Q: The target is an addiction module antidote protein of the bacterial HigA family.

Target sequence: MAHDLIELSTPGEVLKEEFLDPLGITSYALAKAIFVDPPRIASIIKGSRKITADTALRFSRFFGNSAGFWMNMQTRYDLETQEEEKHEDLSKIHLYHTAS

Starting antibody Fv: VH: EVQLVQSGAEVKKPGESLKISCKGSGYTFTLYGIAWVRQMPGKGLEWMGMIDPYIGIIRYSPSFQGQVTISADKSITTAYLQWSSLKASDTAMYYCARRRRKGGIALDYWGQGTLVTVSS VL: DIVMTQTPLSSPVTLGQPASISCRSSQSIVDSDGIIKLSWLQQRPGQPPRLLIYKLSNRFSGVPDRFSGSGAGTDFTLKISRVEAEDVGVYYCMQALFGPWTFGGGTKVEIK

This is the structural model for those sequences.
Amino acid sequence: MAHDLIELSTPGEVLKEEFLDPLGITSYALAKAIFVDPPRIASIIKGSRKITADTALRFSRFFGNSAGFWMNMQTRYDLETQEEEKHEDLSKIHLYHTAS
Amino acid sequence: EVQLVQSGAEVKKPGESLKISCKGSGYTFTLYGIAWVRQMPGKGLEWMGMIDPYIGIIRYSPSFQGQVTISADKSITTAYLQWSSLKASDTAMYYCARRRRKGGIALDYWGQGTLVTVSS
Amino acid sequence: DIVMTQTPLSSPVTLGQPASISCRSSQSIVDSDGIIKLSWLQQRPGQPPRLLIYKLSNRFSGVPDRFSGSGAGTDFTLKISRVEAEDVGVYYCMQALFGPWTFGGGTKVEIK
Repeated sequence: MAHDLIELSTPGEVLKEEFLDPLGITSYALAKAIFVDPPRIASIIKGSRKITADTALRFSRFFGNSAGFWMNMQTRYDLETQEEEKHEDLSKIHLYHTAS
Repeated sequence: EVQLVQSGAEVKKPGESLKISCKGSGYTFTLYGIAWVRQMPGKGLEWMGMIDPYIGIIRYSPSFQGQVTISADKSITTAYLQWSSLKASDTAMYYCARRRRKGGIALDYWGQGTLVTVSS
Repeated sequence: DIVMTQTPLSSPVTLGQPASISCRSSQSIVDSDGIIKLSWLQQRPGQPPRLLIYKLSNRFSGVPDRFSGSGAGTDFTLKISRVEAEDVGVYYCMQALFGPWTFGGGTKVEIK
């Protein structure tokens, strides 16, 4: 259903709504605590910047969850949104050397 | 369309275990969280916690941390609330509600409730 | 924890007249982007709660336009422009900005 896919949260929205807001932590305080420039965190929250391995490792140390949590969430988001966005182009690709 | 159907009423004794369920239908289960809300007899609403099956997060209110277990089975679109040892003070109505993240966090659709009575 | 305080506790209203329910938060629930994560729920007698208003003033699907939400800072209001018999029940505000999420104590709307 198209409306259900509109409800897919970005990794930045998850960071803000499920980690920062419940803990009462500002994006600025997070940036300072993990030694990154505040614009990096702000951009992730806005959805204009991806969570990289470096960022995931820093989040892992600060929040106590695995870096894999962050990387898997980003990867899943990217795959699902790009599969939808690029469906027509991807459908032109054929499986290599399918055996009978 | 969207429905949350809860398991039936329970009458239990102190010390017994219990697992109640909330089955979601009419929507993509993994795109929304499920919150559990307690309403003690004649009282208001209390947020107990939630599970978000898409991102794999479980959150508890501090008042309920360690008192209950929240879980889900995505394959049957069902969330669970579980006690290992019930107390008489657990007598209440328990609601599940769908947690919408987009458009402000809100509890948009609610189950019919499960009445749990714990008495000797 | 953010305390949500509702007034009045009970609101007897004549059919067709307006009702106004107040909710006050113990601290600001305005998010950094200006969004107010305040919801209003209605619980009719013997029924589960249902969502009326989210994000302060947005009516949820199927909610009549006689319900409206407003407010600023820490003071929020649910208004029913013309109370109908089906509006009898308890109304709750809820904040969802800071964990744990908290509800107001409820306001009972009754017909005189």

A: All structures and changes in binding described here come from prediction, not measurement.

Q: I'll number each chain sequentially, with H: and L: for the antibody's heavy and light chains and no prefix for the target. What happens with H:L31->N and H:D52->H together?

A: H:L31 in CDR-H1 rests against D4, and H:D52 in CDR-H2 lies near the similarly charged E18. Predicted binding is much weaker than for the starting design, which remains the parent. The mutant cannot be placed reliably on the target, so its contacts are unknown and neither mutation can be singled out.

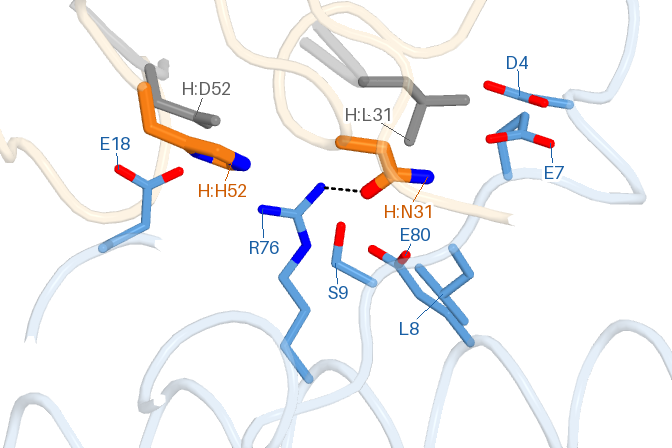
H:L31->N and H:D52->H near D4, E7, L8 and E18, with old side chains gray, new ones orange and target residues blue. Only one of the repeated predictions is pictured each time, with dashes for its possible hydrogen bonds; the text goes by what most predictions agree on, which may be fewer bonds.

Q: H:R100 in CDR-H3 forms a salt bridge with E7. What does H:R100->K do?

A: It weakens predicted binding, and no dependable pose emerges. Lysine keeps the charge, so the pairing with E7 may need arginine's longer reach or its broad, hydrogen-bonding guanidinium group.

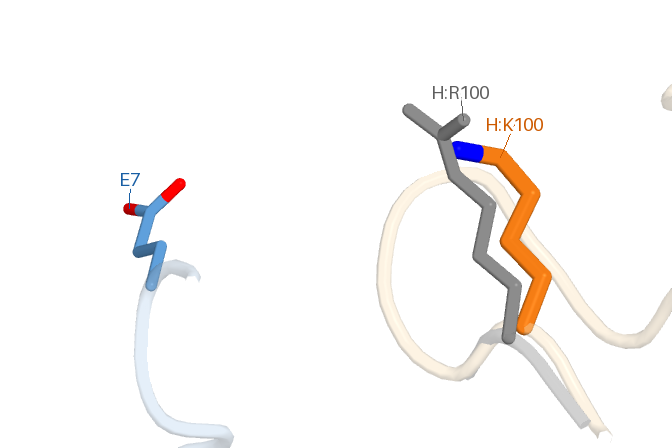
H:R100->K beside target residue E7.

Q: And H:Y32->F, where the CDR-H1 tyrosine lies against E7?

A: Predicted binding is stronger, and this mutant becomes the parent. Phenylalanine also lies against E7, so the contacts don't explain the gain. Possibly the hydroxyl was costly to bury without a hydrogen-bond partner on the target.

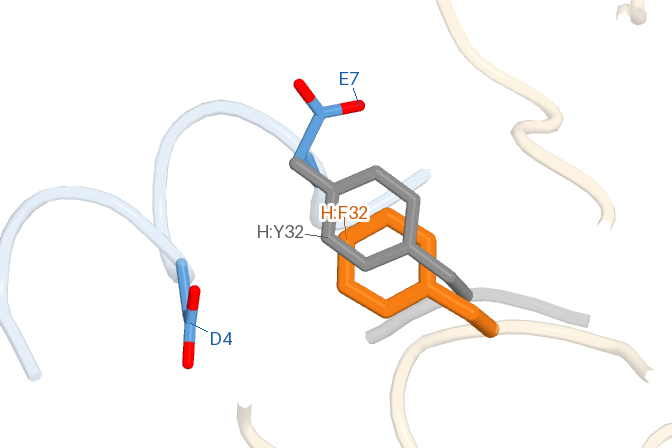
H:Y32->F with target residues D4 and E7.

Q: H:R59 in CDR-H2 donates a hydrogen bond to the backbone of E18. How does H:R59->H fare?

A: Predicted binding becomes far weaker, and the complex is too uncertain to read contacts from. Histidine is shorter and mostly uncharged, so it probably cannot reach that backbone carbonyl or complement the acidic surface around it.

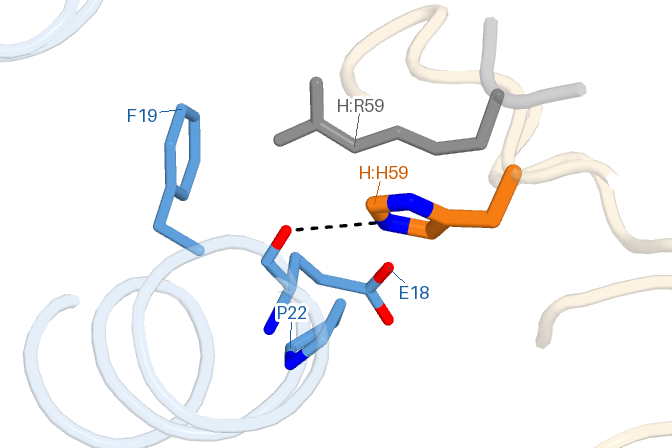
H:R59->H near target residues E18, F19 and P22.

Q: What about combining H:L31->I with H:I57->L?

A: In the parent, H:L31 touches D4 and L8, while H:I57 in CDR-H2 sits against E18, F19 and F69. The pair strengthens predicted binding, and both mutations are carried forward. H:I31 keeps the same partners, and H:L57 packs only against E18. Elsewhere, L:K37 gains a salt bridge to E17, although the acidic L:D31 also comes near E17. The altered branching may let the antibody settle more favorably, but the credit cannot be divided between the mutations.

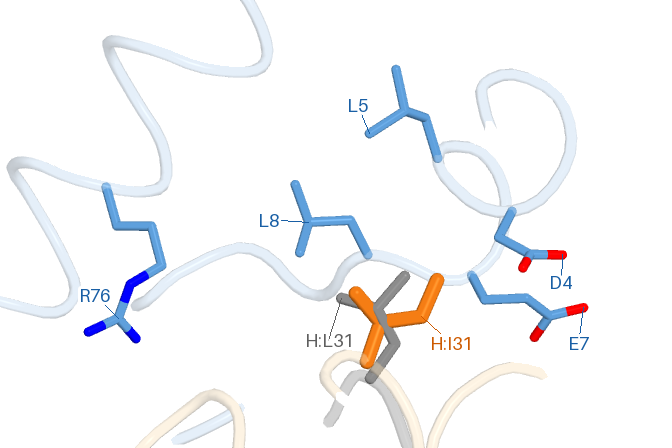
H:L31->I, one of the paired mutations, near D4, E7 and L8.

Q: With H:L57 now against E18, what comes of H:L57->V?

A: Much weaker predicted binding, with no trustworthy placement on the target. Valine is a carbon smaller than leucine or isoleucine, which suggests that this site needs reach as well as hydrophobicity.

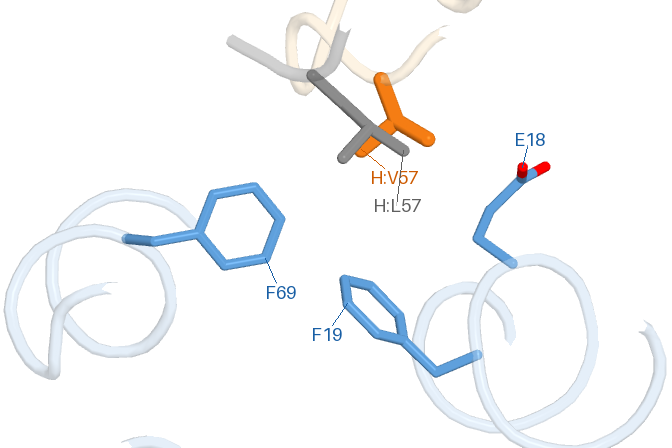
H:L57->V with target residues E18, F19 and F69.

Q: Back at H:R59 and its hydrogen bond to the E18 backbone, what does H:R59->T give?

A: Predicted binding is far weaker here too, and the pose is unresolved. Threonine can donate a hydrogen bond, but like histidine it is probably too short to span the gap that arginine crosses.

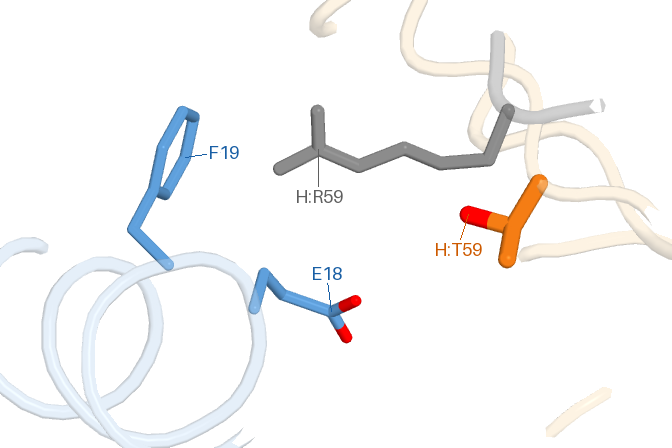
H:R59->T beside target residues E18 and F19.

Q: L:G99 in CDR-L3 only grazes P22. What is the effect of L:G99->Y?

A: The mutant has stronger predicted binding and takes over as the parent. Tyrosine packs against P22 and hydrogen-bonds to E18. Other contacts appear too: H:I31 meets E7, L:D31 meets D21, and L:S32 forms a backbone hydrogen bond with D21. The ring likely fills space that glycine left empty, and aromatic faces generally pair well with proline.

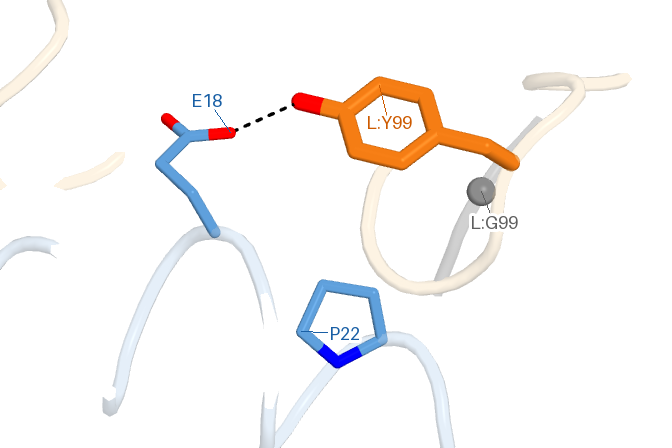
L:G99->Y with target residues E18 and P22.

Q: How about H:I55->R, at the CDR-H2 residue that contacts V14?

A: It makes predicted binding much weaker. There is no reliable pose to inspect, but a long, charged side chain is plausibly a poor match for the nonpolar V14, even on a largely acidic surface.

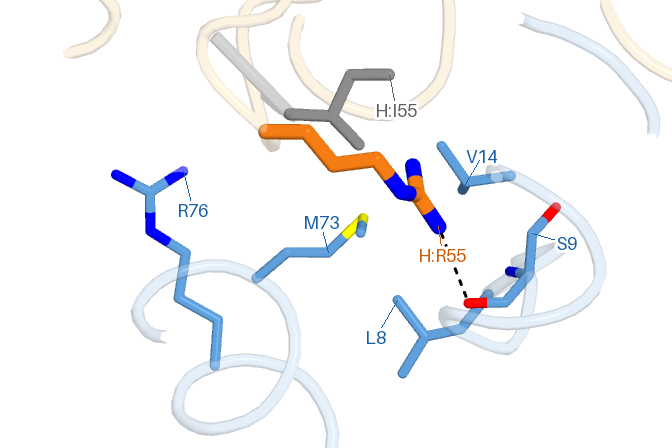
H:I55->R among target residues L8, V14, M73 and R76.

Q: L:D33 in CDR-L1 has a salt bridge to K16. Does L:D33->E change anything?

A: Predicted binding is about the same, so the parent keeps aspartate. Glutamate preserves the bridge and adds some packing against K16. The flexible lysine can apparently accommodate either length of acid.

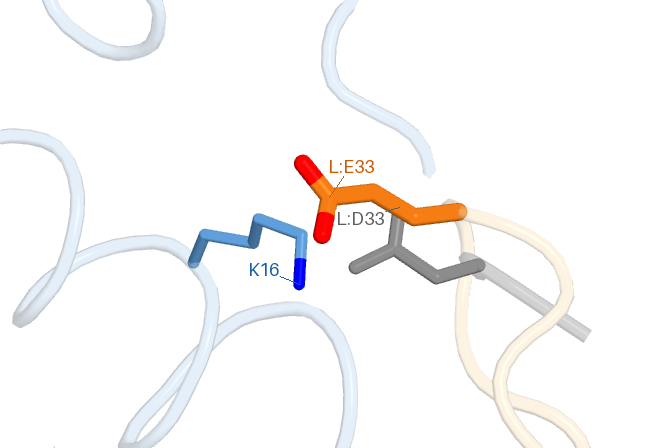
L:D33->E beside target residue K16.

Q: What happens when H:I55->V comes with L:L97->Q?

A: H:I55 contacts V14, and L:L97 in CDR-L3 leans on D21. Together the mutations weaken predicted binding. Valine touches V14, F69 and M73, whereas glutamine only brushes D21 and P22. D21 also loses its packing with L:D31 and its backbone hydrogen bond with L:S32, and H:Y54 loses a hydrogen bond to E80. A looser hold around D21 may be responsible, though neither mutation is isolated here.

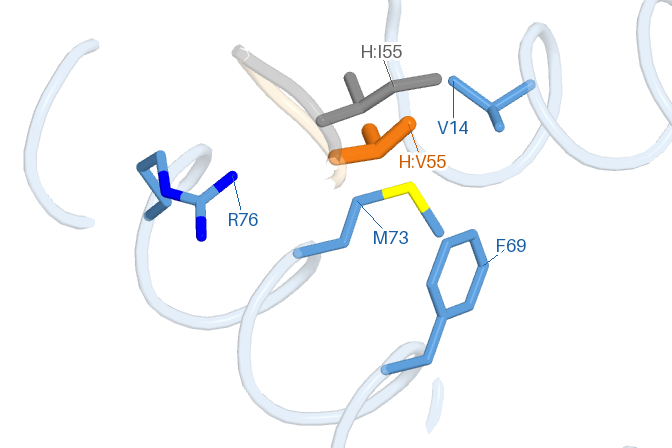
H:I55->V, one mutation of the pair, near V14, F69 and M73.

Q: And L:L97->Y alone, replacing that leucine against D21?

A: Predicted binding comes out weaker. Tyrosine still packs against D21, but the same contacts of L:D31, L:S32 and H:Y54 disappear. The larger ring may nudge the neighboring CDR-L1 away from D21.

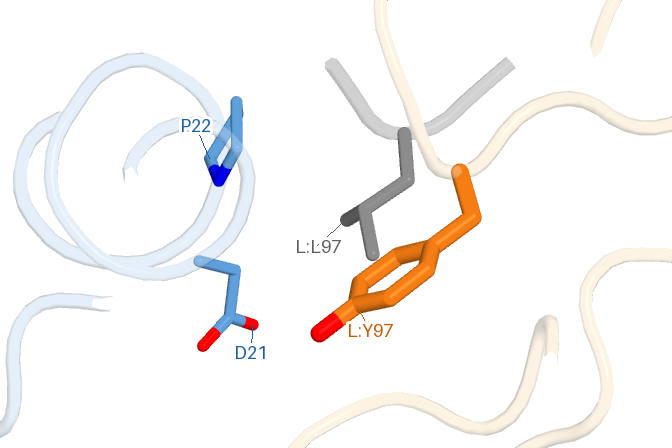
L:L97->Y with target residues D21 and P22.

Q: In the current parent, H:L57 touches both E18 and F69. What does H:L57->N do?

A: It leaves predicted binding far weaker. Asparagine scarcely reaches E18 and no longer meets F69. H:Y54 loses its packing with L8 and its hydrogen bond to E80, and L:D31 stops packing against D21. Taken with the valine result, this suggests that a sizeable hydrophobic side chain here helps seat CDR-H2.

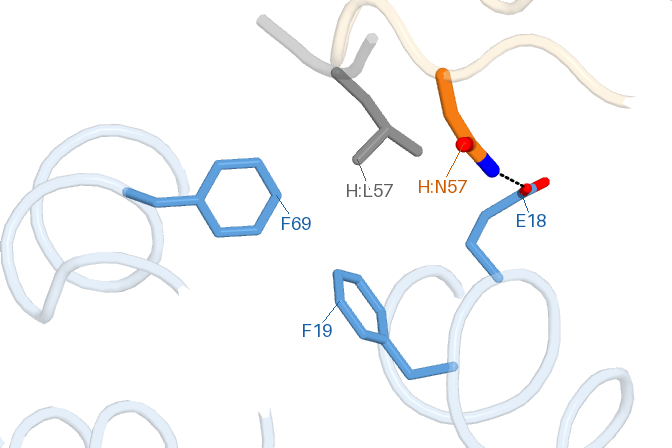
H:L57->N near target residues E18, F19 and F69.

Q: H:R101 in CDR-H3 lightly touches S9, V14, E17 and E18. How does H:R101->N compare?

A: Its predicted binding is weaker. Asparagine makes only glancing contact with S9 and E17, and the antibody shifts on the target. H:F32 picks up I6, but E7 loses both its packing with H:I31 and its salt bridge with H:R100. A small polar residue may fill this space too poorly to keep the loop in position.

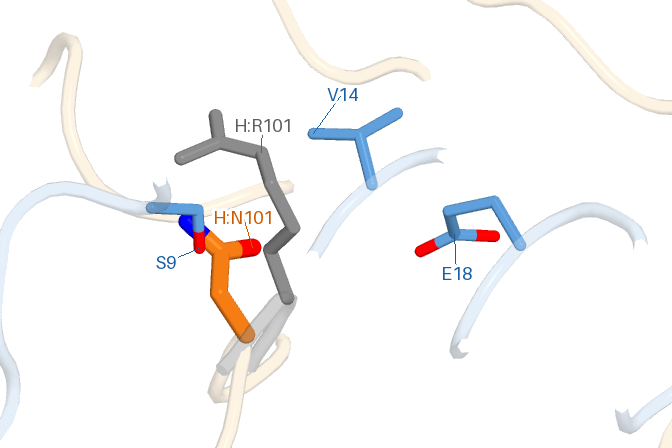
H:R101->N with target residues S9, V14 and E18.

Q: What about H:Y54->D together with H:G56->Y in CDR-H2?

A: H:Y54 lies against L8, R76 and E80, with a backbone hydrogen bond to R76 and a hydrogen bond to E80. H:G56 just skims F69. Predicted binding is essentially unchanged, and the parent stays. H:D54 packs against R76 and forms a salt bridge with it, while H:Y56 finds no consistent partner. The new charge pair may make up for the lost ring contacts.

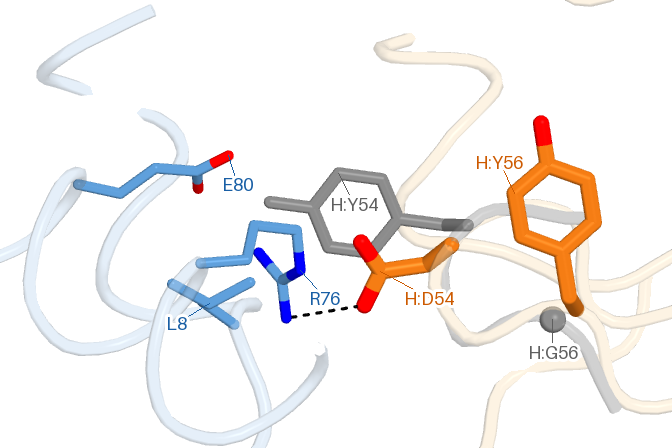
H:Y54->D and H:G56->Y with target residues L8, R76 and E80.

Q: H:R99 in CDR-H3 forms a salt bridge with E18, and H:R101 has those light contacts. What if H:R99->K and H:R101->I are combined?

A: Predicted binding holds roughly level, and the pair is not carried forward. Lysine keeps the bridge, and isoleucine packs against S9, V14, E17 and E18. Set beside the asparagine result, this hints that bulk matters more than charge at H:101. The bond from H:Y54 to E80 is lost here as well, so its loss alone probably doesn't explain the other mutants' setbacks.

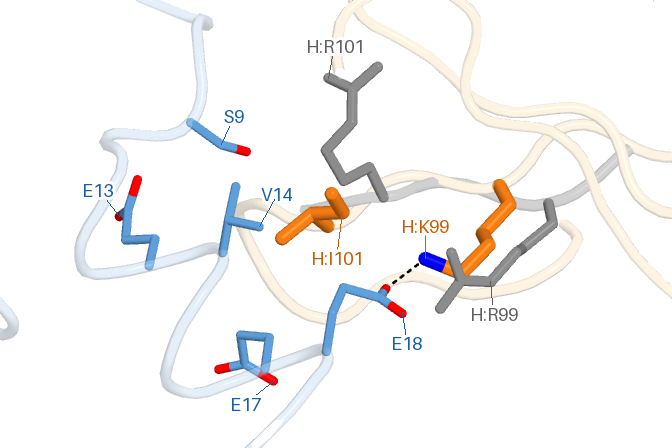
H:R99->K and H:R101->I near S9, V14, E17 and E18.

Q: What does H:I55->D do at the contact with V14?

A: Weaker binding is predicted. Aspartate contacts F69 instead of V14, and the bond from H:Y54 to E80 is absent. Since both charges fare poorly here, the likely need is for a nonpolar partner to V14.

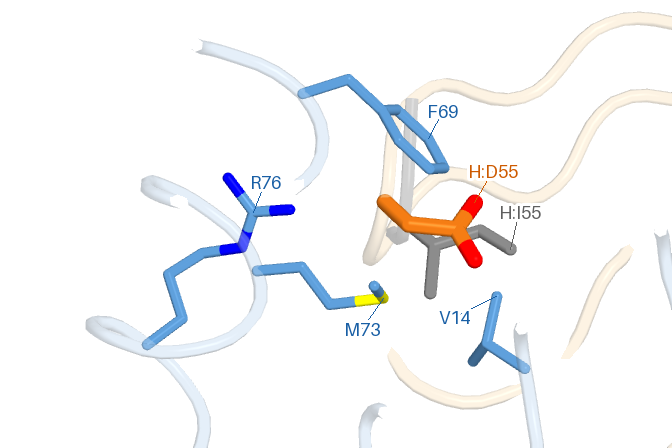
H:I55->D among target residues V14, F69, M73 and R76.

Q: And L:D33->N with L:F98->I?

A: In the parent, L:D33 pairs with K16, and L:F98 in CDR-L3 rests on P22. This combination weakens predicted binding. Isoleucine still rests on P22, but asparagine hardly contacts K16. The lost salt bridge is a plausible cause, although removing the aromatic ring could also contribute.

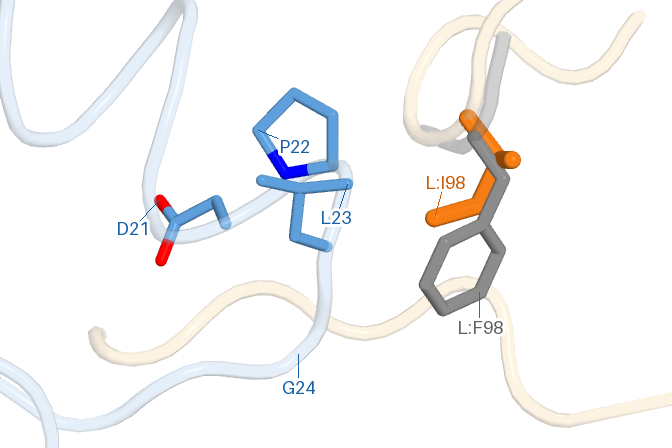
L:F98->I, one of the two mutations, near D21, P22, L23 and G24.

Q: Which design comes out best overall?

A: The parent carrying H:L31->I, H:Y32->F, H:I57->L and L:G99->Y. Its predicted binding is much stronger than the starting design's, and its interface is modelled with moderate confidence.

Its sequence: VH: EVQLVQSGAEVKKPGESLKISCKGSGYTFTIFGIAWVRQMPGKGLEWMGMIDPYIGLIRYSPSFQGQVTISADKSITTAYLQWSSLKASDTAMYYCARRRRKGGIALDYWGQGTLVTVSS VL: DIVMTQTPLSSPVTLGQPASISCRSSQSIVDSDGIIKLSWLQQRPGQPPRLLIYKLSNRFSGVPDRFSGSGAGTDFTLKISRVEAEDVGVYYCMQALFYPWTFGGGTKVEIK

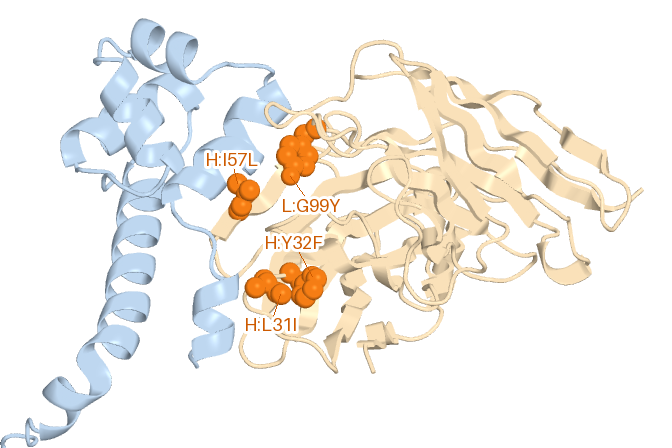
The whole final complex, with the target pale blue, the binder pale orange and side chains that differ from the start as orange spheres.

Q: So what does this target want from a binder?

A: The predictions favor basic side chains that reach specific partners on an acidic, mostly helical surface: H:R100 to E7, H:K102 to E13, H:R99 to E18 and H:R59 to the E18 backbone. Arginine is preferred at H:59 and H:100, while lysine appears tolerated at H:99, at least alongside H:I101. The target's K16 is suited by either acid at L:33.

Around those charges, they favor well-fitted nonpolar side chains: isoleucine at H:55 against V14, leucine at H:57 against E18 and F69, and leucine at L:97 against D21. In CDR-H1 they favor phenylalanine at H:32, with isoleucine at H:31 supported only in combination with H:L57. Tyrosine at L:99 joins L:F98 on P22 while hydrogen-bonding to E18. H:Y54 covers L8, R76 and E80, though an aspartate paired with R76 may serve as well.

They argue against charge at H:55, shorter side chains at H:57, H:59 or H:100, a small polar residue at H:101, and a bulky ring at L:97 that may disturb the light chain's contacts with D21.